How can an antibody cover a greasy surface that is bordered by charge? This site on a MarR family transcriptional regulator from Acidimicrobiia is largely helical, and its leucines and valines lie beside acidic side chains that are costly to bury without a polar partner.

Target sequence: MAEVDLTLAQYRVLVFVDGVDRPATEVARLLGVSPSTLTSVVDGLCGRDLVQRLSDPADGRRVVLSITDDGRARVARADAAVADRLSGLLARLGPERASAALDGLDLLNEAMDDYLREHFGGRR

Starting antibody Fv: VH: QVQLVQSGSELKKPGASVKVSCKASGYTSTGYPIHWVRQAPGQGLEWMGWINAKTGEPTYADDFKGRFVFSLDTSVSTAYLQISSLKAEDTAVYYCARALRPKQPFDYWGQGTLVTVSS VL: DIVMTQSPLSLPVTPGEPASISCKSSQSIRRPFFGFSYLAWYLQKPGQSPQLLIYWAFLRFSGVPDRFSGSGSGTDFTLKISRVEAEDVGVYYCKQSLDLSAFGQGTKLEIK

Predicted starting complex, target first:
């Protein structure tokens, strides 16, 4: 994260809105942070032109977070760094154990998908 | 050595039915989903759906709900694709493929089964 | 439904030169908590079954030469071949597996 000049909180916000515009309140709940804490993180991202605030067409007082092209590029750099680290770790396990580890990550992703569906109506 | 061996080519008339088999060997087949993929002549790959190898529960892509039925016979480690009321547009190569989980990539593919529907 | 769009659809390449294939999804195929994209690349050589090249957008499958690399996340993905060889001829497909599955239209790589 430091290599791409992002805090962990900033990276998580970008990931949550990559390809999916989300209400700020939803992003705060996904992060497990207060609205004021999210506002601070998002202010930093907006000041760097990585995220923008938009008005919700259905309710002009609601704030929707949208990733910019620069934000998408920054996430891509962060993802590449994570991918490189993950590849190195998987190589230490050997093919069979690496496959089992990736299966475990997919199980956790499925559990998270079920959680989001139950609490956010399957919004993406 | 993991293998998926499919049944041979079929020539059918419109309105008939066909059952394509996909026999798994070299691994414990009950742990791995089987997916089905269609490729019409000169066309790209089209995902049809998958079957849970433990429960036998199928999931179909929208375009394949109806005349297409996935099934298993675990006693012979074989998955089946049955197509009823065949139409000329069903002419294609049908592949089976294995994945570790439903969202994982297909690491092993069958050789494909050509089904030709012609009057 | 998530639509996968590849470009170009036809790619003539001189042997020894690089090649790049783009794949775009109509919506993000990343998970928020474990932010990897469920994107795979397959090659179908003439007369053969498809074979896996890349999964999770960047992980090279066992036995795949290192001249193949994948990149991208969210909605925009790229497959690169650093130096095209004659054996690389065929049709390349991207596939998403986040919500059901869907293939791209295919990119036919040819030697010119």
């Amino acid at each position: 994260m430091a290599e791409v000049d992002l805090t962990l909180a900033q990276y998580r916000v970008l990931v949550f809105v990559d390809g999916v515009d989300r209400p700020a309140t939803e992003v705060a709940r996904l992060l497990g942070v207060s609205p004021s804490t999210l506002t601070s993180v998002v202010d930093g991202l907006c000041g760097r032109d990585l995220v923008q605030r938009l008005s919700d067409p259905a309710d002009g007082r609601r704030v929707v977070l949208s990733i910019t092209d620069d934000g998408r590029a920054r996430v891509a750099r962060a993802d590449a760094a994570v991918a490189d680290r993950l590849s190195g770790l998987l190589a230490r396990l050997g093919p069979e154990r690496a496959s089992a580890a990736l299966d475990g990550l997919d199980l956790l992703n499925e559990a998270m998908d079920d959680y989001l569906r139950e609490h956010f109506g399957g919004r993406r | 050595q993991v293998q998926l061996v499919q049944s041979g080519s079929e020539l059918k008339k419109p309105g008939a039915s066909v059952k394509v088999s996909c026999k798994a060997s070299g691994y414990t087949s009950t742990g791995y989903p089987i997916h089905w993929v269609r490729q019409a002549p000169g066309q790209g790959l089209e995902w049809m759906g998958w079957i849970n190898a433990k429960t036998g529960e199928p999931t179909y892509a929208d375009d394949f709900k109806g005349r297409f039925v996935f099934s298993l016979d675990t006693s012979v480690s074989t998955a089946y694709l049955q197509i009823s009321s065949l139409k000329a547009e069903d002419t294609a190569v049908y592949y089976c493929a294995r994945a570790l989980r439903p969202k994982q990539p297909f690491d092993y593919w069958g050789q494909g089964t050509l089904v030709t529907v012609s009057s | 439904d998530i639509v996968m769009t590849q470009s170009p659809l036809s790619l003539p390449v001189t042997p020894g030169e690089p090649a790049s294939i783009s794949c775009k999804s109509s919506q993000s195929i990343r998970r928020p908590f474990f932010g990897f994209s469920y994107l795979a690349w397959y090659l179908q050589k003439p007369g053969q079954s498809p074979q896996l090249l890349i999964y999770w957008a960047f992980l090279r499958f066992s036995g795949v030469p290192d001249r193949f690399s994948g990149s991208g996340s969210g909605t925009d993905f790229t497959l690169k071949i650093s130096r095209v060889e004659a054996e690389d001829v065929g049709v390349y497909y991207c596939k998403q597996s986040l919500d059901l599955s869907a293939f791209g239209q295919g990119t036919k790589l040819e030697i010119k």

Residues are numbered sequentially along each chain; antibody residues carry VH or VL, and unprefixed residues are the target's. Every structure here is predicted, and every binding outcome is computed from those structures rather than measured.

At the start, VL F33, VL F34 and VL F36 in CDR-L1 cover M112, L105, V82 and L86, while CDR-L2 meets L102. VL R30 forms salt bridges with D18 and D79, as VH R101 in CDR-H3 does with D103 and E110.

Problem. What does VH Q104P in CDR-H3 do together with VL F58L in CDR-L2?

Solution. Predicted affinity is higher, and both edits are kept. Proline gives up the glutamine's hydrogen bond to D106. Leucine retains the phenylalanine's contact with A83 and also reaches D79, while VL F34 gains a backbone hydrogen bond to N109. The smaller side chain may fit this helix better, but neither edit is tested alone.

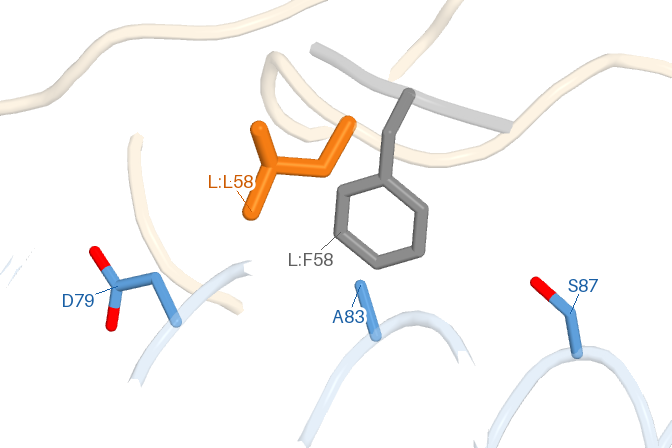
VL F58L near D79, A83 and S87, with the old side chain gray, the new one orange and target residues blue. Only one of the repeated predictions is pictured each time, with dashes for its possible hydrogen bonds; only those that persist from model to model count as bonds in the text.

Problem. How does the best design so far respond to VH R101I and VL P32W/F34T?

Solution. Predicted affinity is far lower, so the edits are dropped. Isoleucine meets L102, whereas arginine grazed D103, D106 and L107. Tryptophan extends beyond the proline's F16 contact to N109, M112, D113 and L116, but threonine touches only L86, losing the phenylalanine's hold on L105, L108 and N109. The pose shifts, suggesting that added bulk at one position cannot simply replace a ring at another.

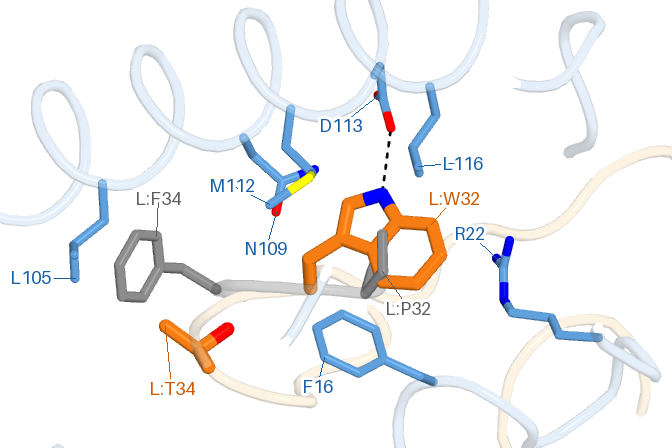
VL P32W/F34T with target residues including F16, L105, N109, M112 and L116.

Problem. What follows from VH L100E and VL S28L/F36Y?

Solution. They are predicted to destabilize the complex greatly and are discarded. No reliable placement of the antibody emerges, so only the old contacts offer clues. VL S28 hydrogen-bonds to the D18 backbone, which a leucine side chain cannot do. Tyrosine would bring a hydroxyl toward nonpolar V82 and L86, and glutamate would sit near acidic D103.

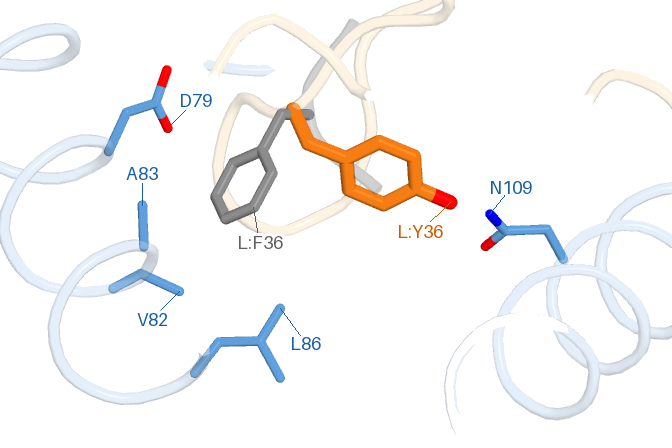
VL F36Y, laid onto the earlier design's pose, with D79, V82, A83 and L86.

Problem. What if two arginines change, through VH R101V and VL R31Y?

Solution. Predicted affinity is much lower, and both arginines stay. The new binding geometry is uncertain. Beforehand, VL R31 pairs with D106 and rests against N109, while VH R101 lies at the edge of D103 and D106. Removing both positive charges plausibly leaves this acidic stretch short of partners.

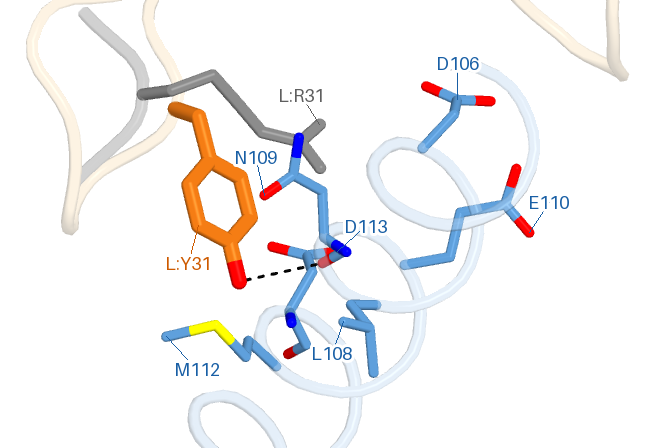
VL R31Y with D106, N109, E110 and D113.

Problem. How does a design with VH A99E and VL R30K/P32R fare?

Solution. Its predicted affinity is far lower, and it is set aside without a trustworthy model of its interface. Lysine keeps the charge of VL R30 but may not span D18 and D79 as the broad guanidinium group does. The other edits put charges at a position that faced nonpolar F16 and at one with no lasting target contact. Any of them could be responsible.

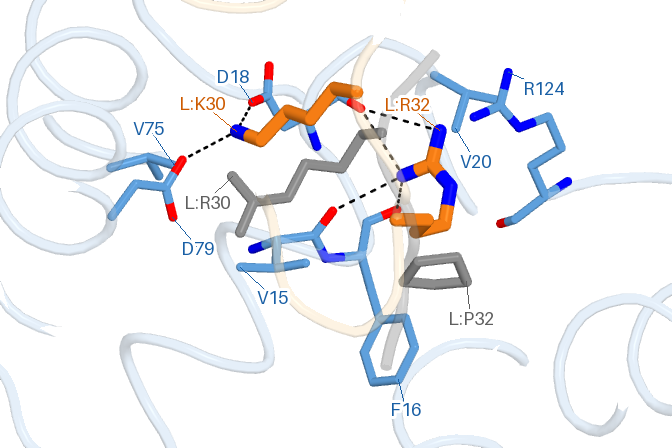
VL R30K/P32R with V15, F16, D18 and D79.

Problem. What is the effect of VH P104R with VL P32L/Y38L?

Solution. The combination is predicted to stabilize the complex and becomes the best design so far. Where proline made no lasting contact, VH R104 lies against L102 and forms salt bridges with D103 and D106, matching a long stem and charged tip to a mixed surface. VL L32 keeps F16 and adds L116 and a backbone hydrogen bond to R12. VL L38 loses the tyrosine's hydrogen bond to D106, so the gains probably arise at the other two positions.

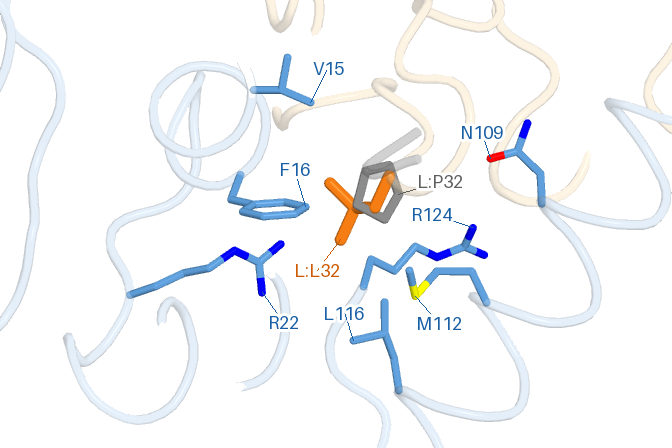
VL P32L with V15, F16, M112 and L116.

Problem. Where does VL R30I/F33V/L98D take this design?

Solution. It leads to much lower predicted affinity and is not kept. Isoleucine forfeits the salt bridges to D18 and D79. Valine retains M112 and the backbone bond to N109, but loses the ring's packing against L108 and N109. A new salt bridge from VL D98 in CDR-L3 to R124 apparently cannot compensate.

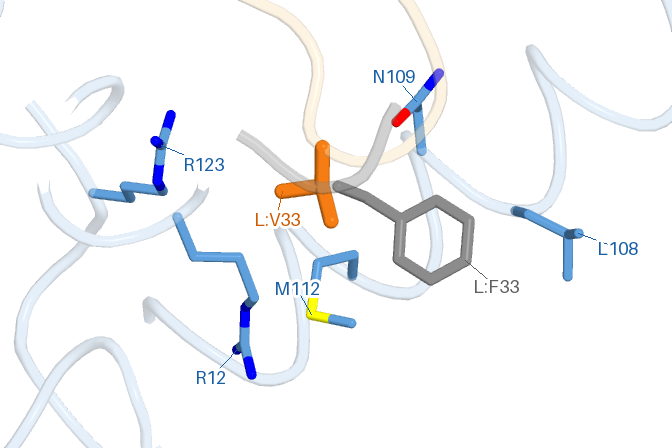
VL F33V with R12, L108, N109 and M112.

Problem. What happens with VL F34Y/L58F, which adds a hydroxyl and restores a starting residue?

Solution. The pair is predicted to destabilize the complex strongly and is rejected. Tyrosine leaves V82, L86 and L105 for L108 and N109, perhaps because its hydroxyl is poorly suited to that nonpolar patch. VL F58 keeps A83 but trades D79 for L86. Farther away, VL S28 lets go of D18 and G19.

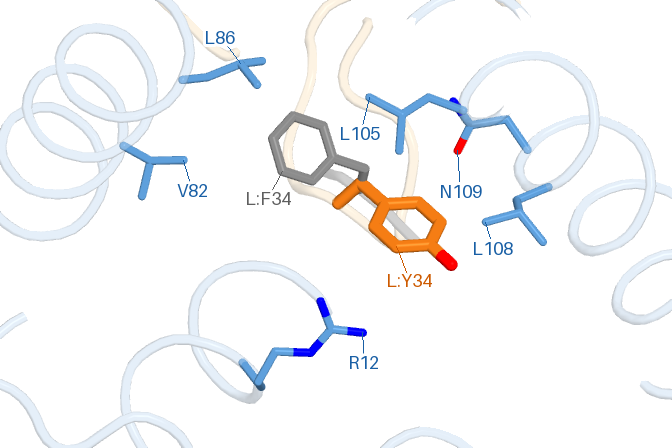
VL F34Y with V82, L86, L105, L108 and N109.

Problem. What comes of VH L100V/R104Y with VL D99R?

Solution. Predicted affinity is lower, leaving the best design so far unchanged. Tyrosine still covers L102 but cannot form the arginine's salt bridges to D103 and D106, which is the likeliest cost. VH V100 only brushes S99 and D103, and VL R99 hardly reaches R124.

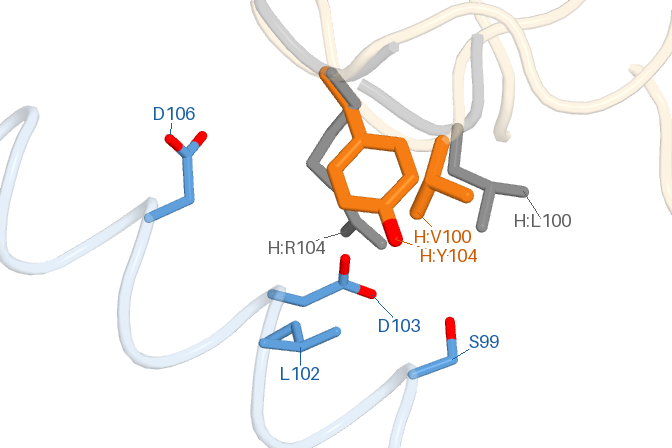
VH L100V/R104Y with S99, L102, D103 and D106.

Problem. How do VH A53P and VL R31M/L38Y affect the complex?

Solution. They are predicted to stabilize it, and all are carried forward. Methionine keeps the contact with N109 but surrenders the salt bridge to D113. That aspartate finds other partners: a hydrogen bond from the restored VL Y38 and a salt bridge from VH K103. This exchange may explain why losing an arginine is tolerable here. VH P53 in CDR-H2 makes no persistent target contact, so its contribution is unclear.

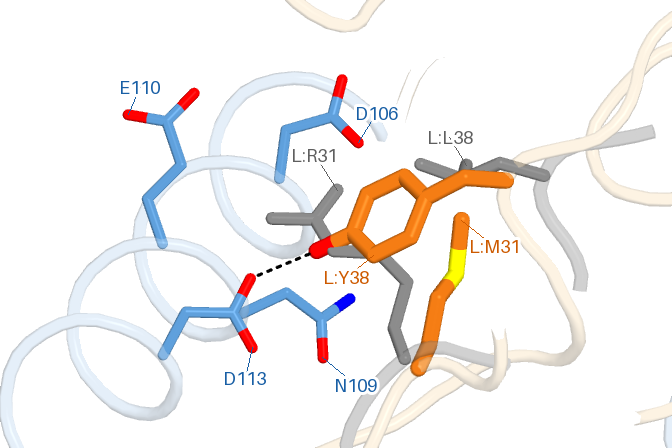
VL R31M/L38Y with D106, N109, E110 and D113.

Problem. What if two aromatic positions change, through VL Y38H/W56M?

Solution. Predicted affinity is far lower, and neither edit is retained. Histidine hydrogen-bonds to D106 instead of D113, and methionine touches L102 without the tryptophan's reach to L105. The CDR-H3 salt bridges to E110 and D113 also vanish, suggesting that the larger rings help position the wider interface.

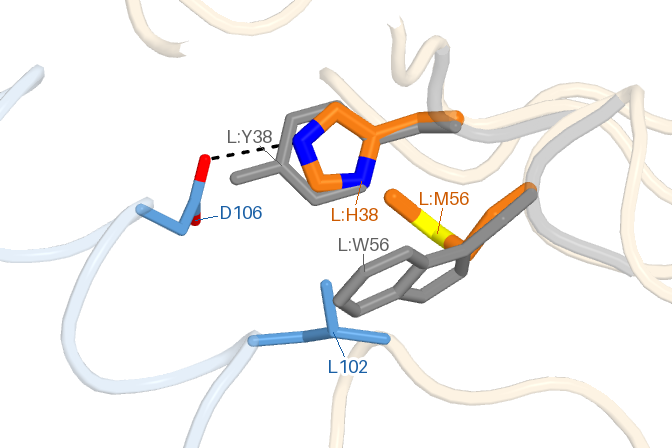
VL Y38H/W56M with L102 and D106, the old binder laid onto the new pose.

Problem. What results from VH Y27L in CDR-H1 with VL L98F in CDR-L3?

Solution. Predicted affinity is much lower, so the design is dropped. Phenylalanine loses the leucine's contact with R124 and only skims R123. VL R30 also loses its backbone bond to R124, and VL F36 parts from D79 and V82. Neither residue at VH position 27 steadily touches the target, and the contacts only partly explain so large a change.

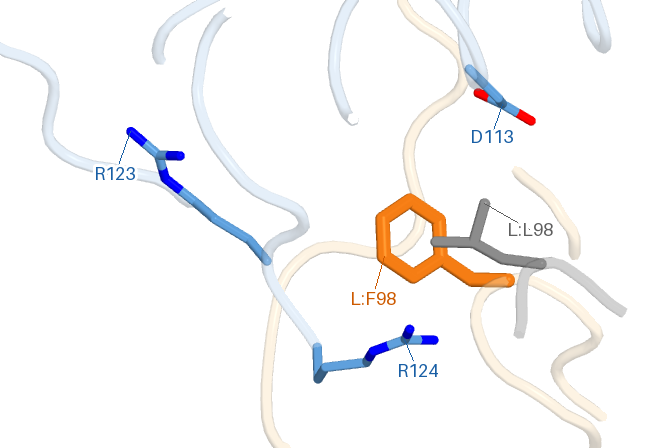
VL L98F with D113, R123 and R124.

Problem. How does VH R104N with VL M31D compare with the best design so far?

Solution. A large destabilization is predicted, and the edits are discarded. Asparagine hydrogen-bonds to D106 but lacks the arginine's salt bridges and its contact with L102. Aspartate pairs with R123, yet leaves N109 and sits close to D113, where like charges probably repel.

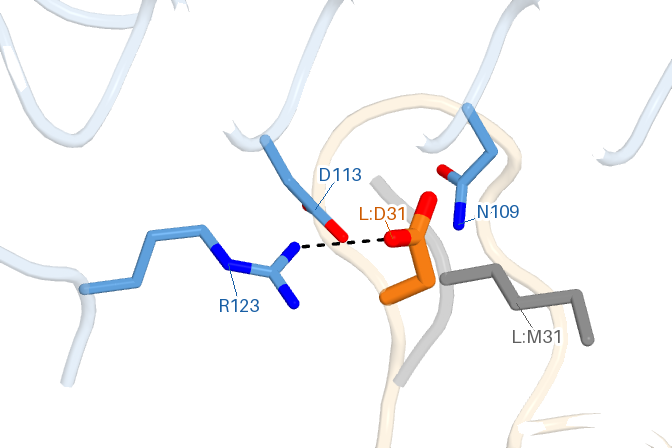
VL M31D with N109, D113 and R123.

Problem. What do the ring-for-ring edits VH Y27F and VL F33Y/Y38H do?

Solution. They give far lower predicted affinity and are not adopted. VL Y33 keeps M112 but loses L108 and the backbone bonds to R12 and N109, possibly because accommodating the hydroxyl moves the loop. VL H38 loses the bond to D113 and merely grazes N109. VH F27, like the tyrosine before it, has no regular target contact.

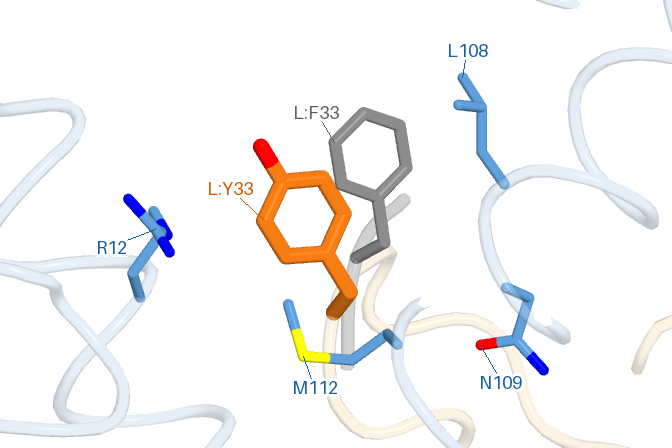
VL F33Y with R12, L108, N109 and M112.

The best design overall carries VH A53P/Q104R and VL R31M/P32L/F58L relative to the start. Its predicted affinity is far higher, and its interface is modelled with confidence.

Final sequence: VH: QVQLVQSGSELKKPGASVKVSCKASGYTSTGYPIHWVRQAPGQGLEWMGWINPKTGEPTYADDFKGRFVFSLDTSVSTAYLQISSLKAEDTAVYYCARALRPKRPFDYWGQGTLVTVSS VL: DIVMTQSPLSLPVTPGEPASISCKSSQSIRMLFFGFSYLAWYLQKPGQSPQLLIYWALLRFSGVPDRFSGSGSGTDFTLKISRVEAEDVGVYYCKQSLDLSAFGQGTKLEIK

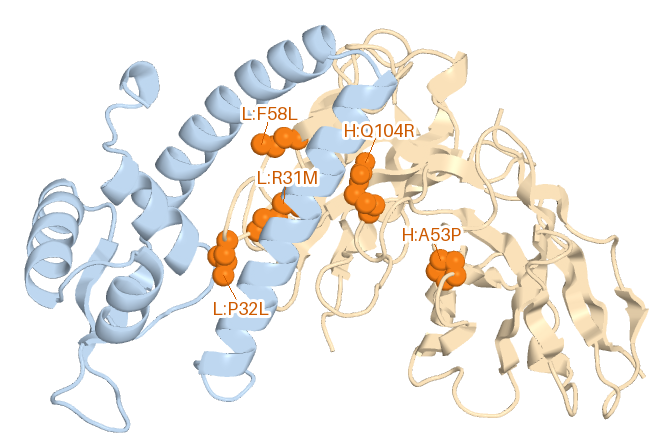
The whole final complex, with the target pale blue, the binder pale orange and side chains that differ from the start as orange spheres.

For this target, the predictions favor a nonpolar CDR-L1 core: VL L32 against F16 and L116, and phenylalanines at VL positions 33, 34 and 36 covering V82, L86, L105, L108 and M112. In CDR-L2, they favor VL W56 across L102 and L105, and VL L58 beside A83.

Around that core, they favor partners for the acids: VL R30 for D18 and D79, VH R104 for D103 and D106, VH R101 for E110, and VH K103 with VL Y38 for D113. They argue against adding hydroxyls to the core phenylalanines, shrinking the rings at VL positions 33, 34 and 56, replacing those arginines, or placing carboxylates beside the acidic helix. Because every design combines edits, each preference for a single position remains an inference.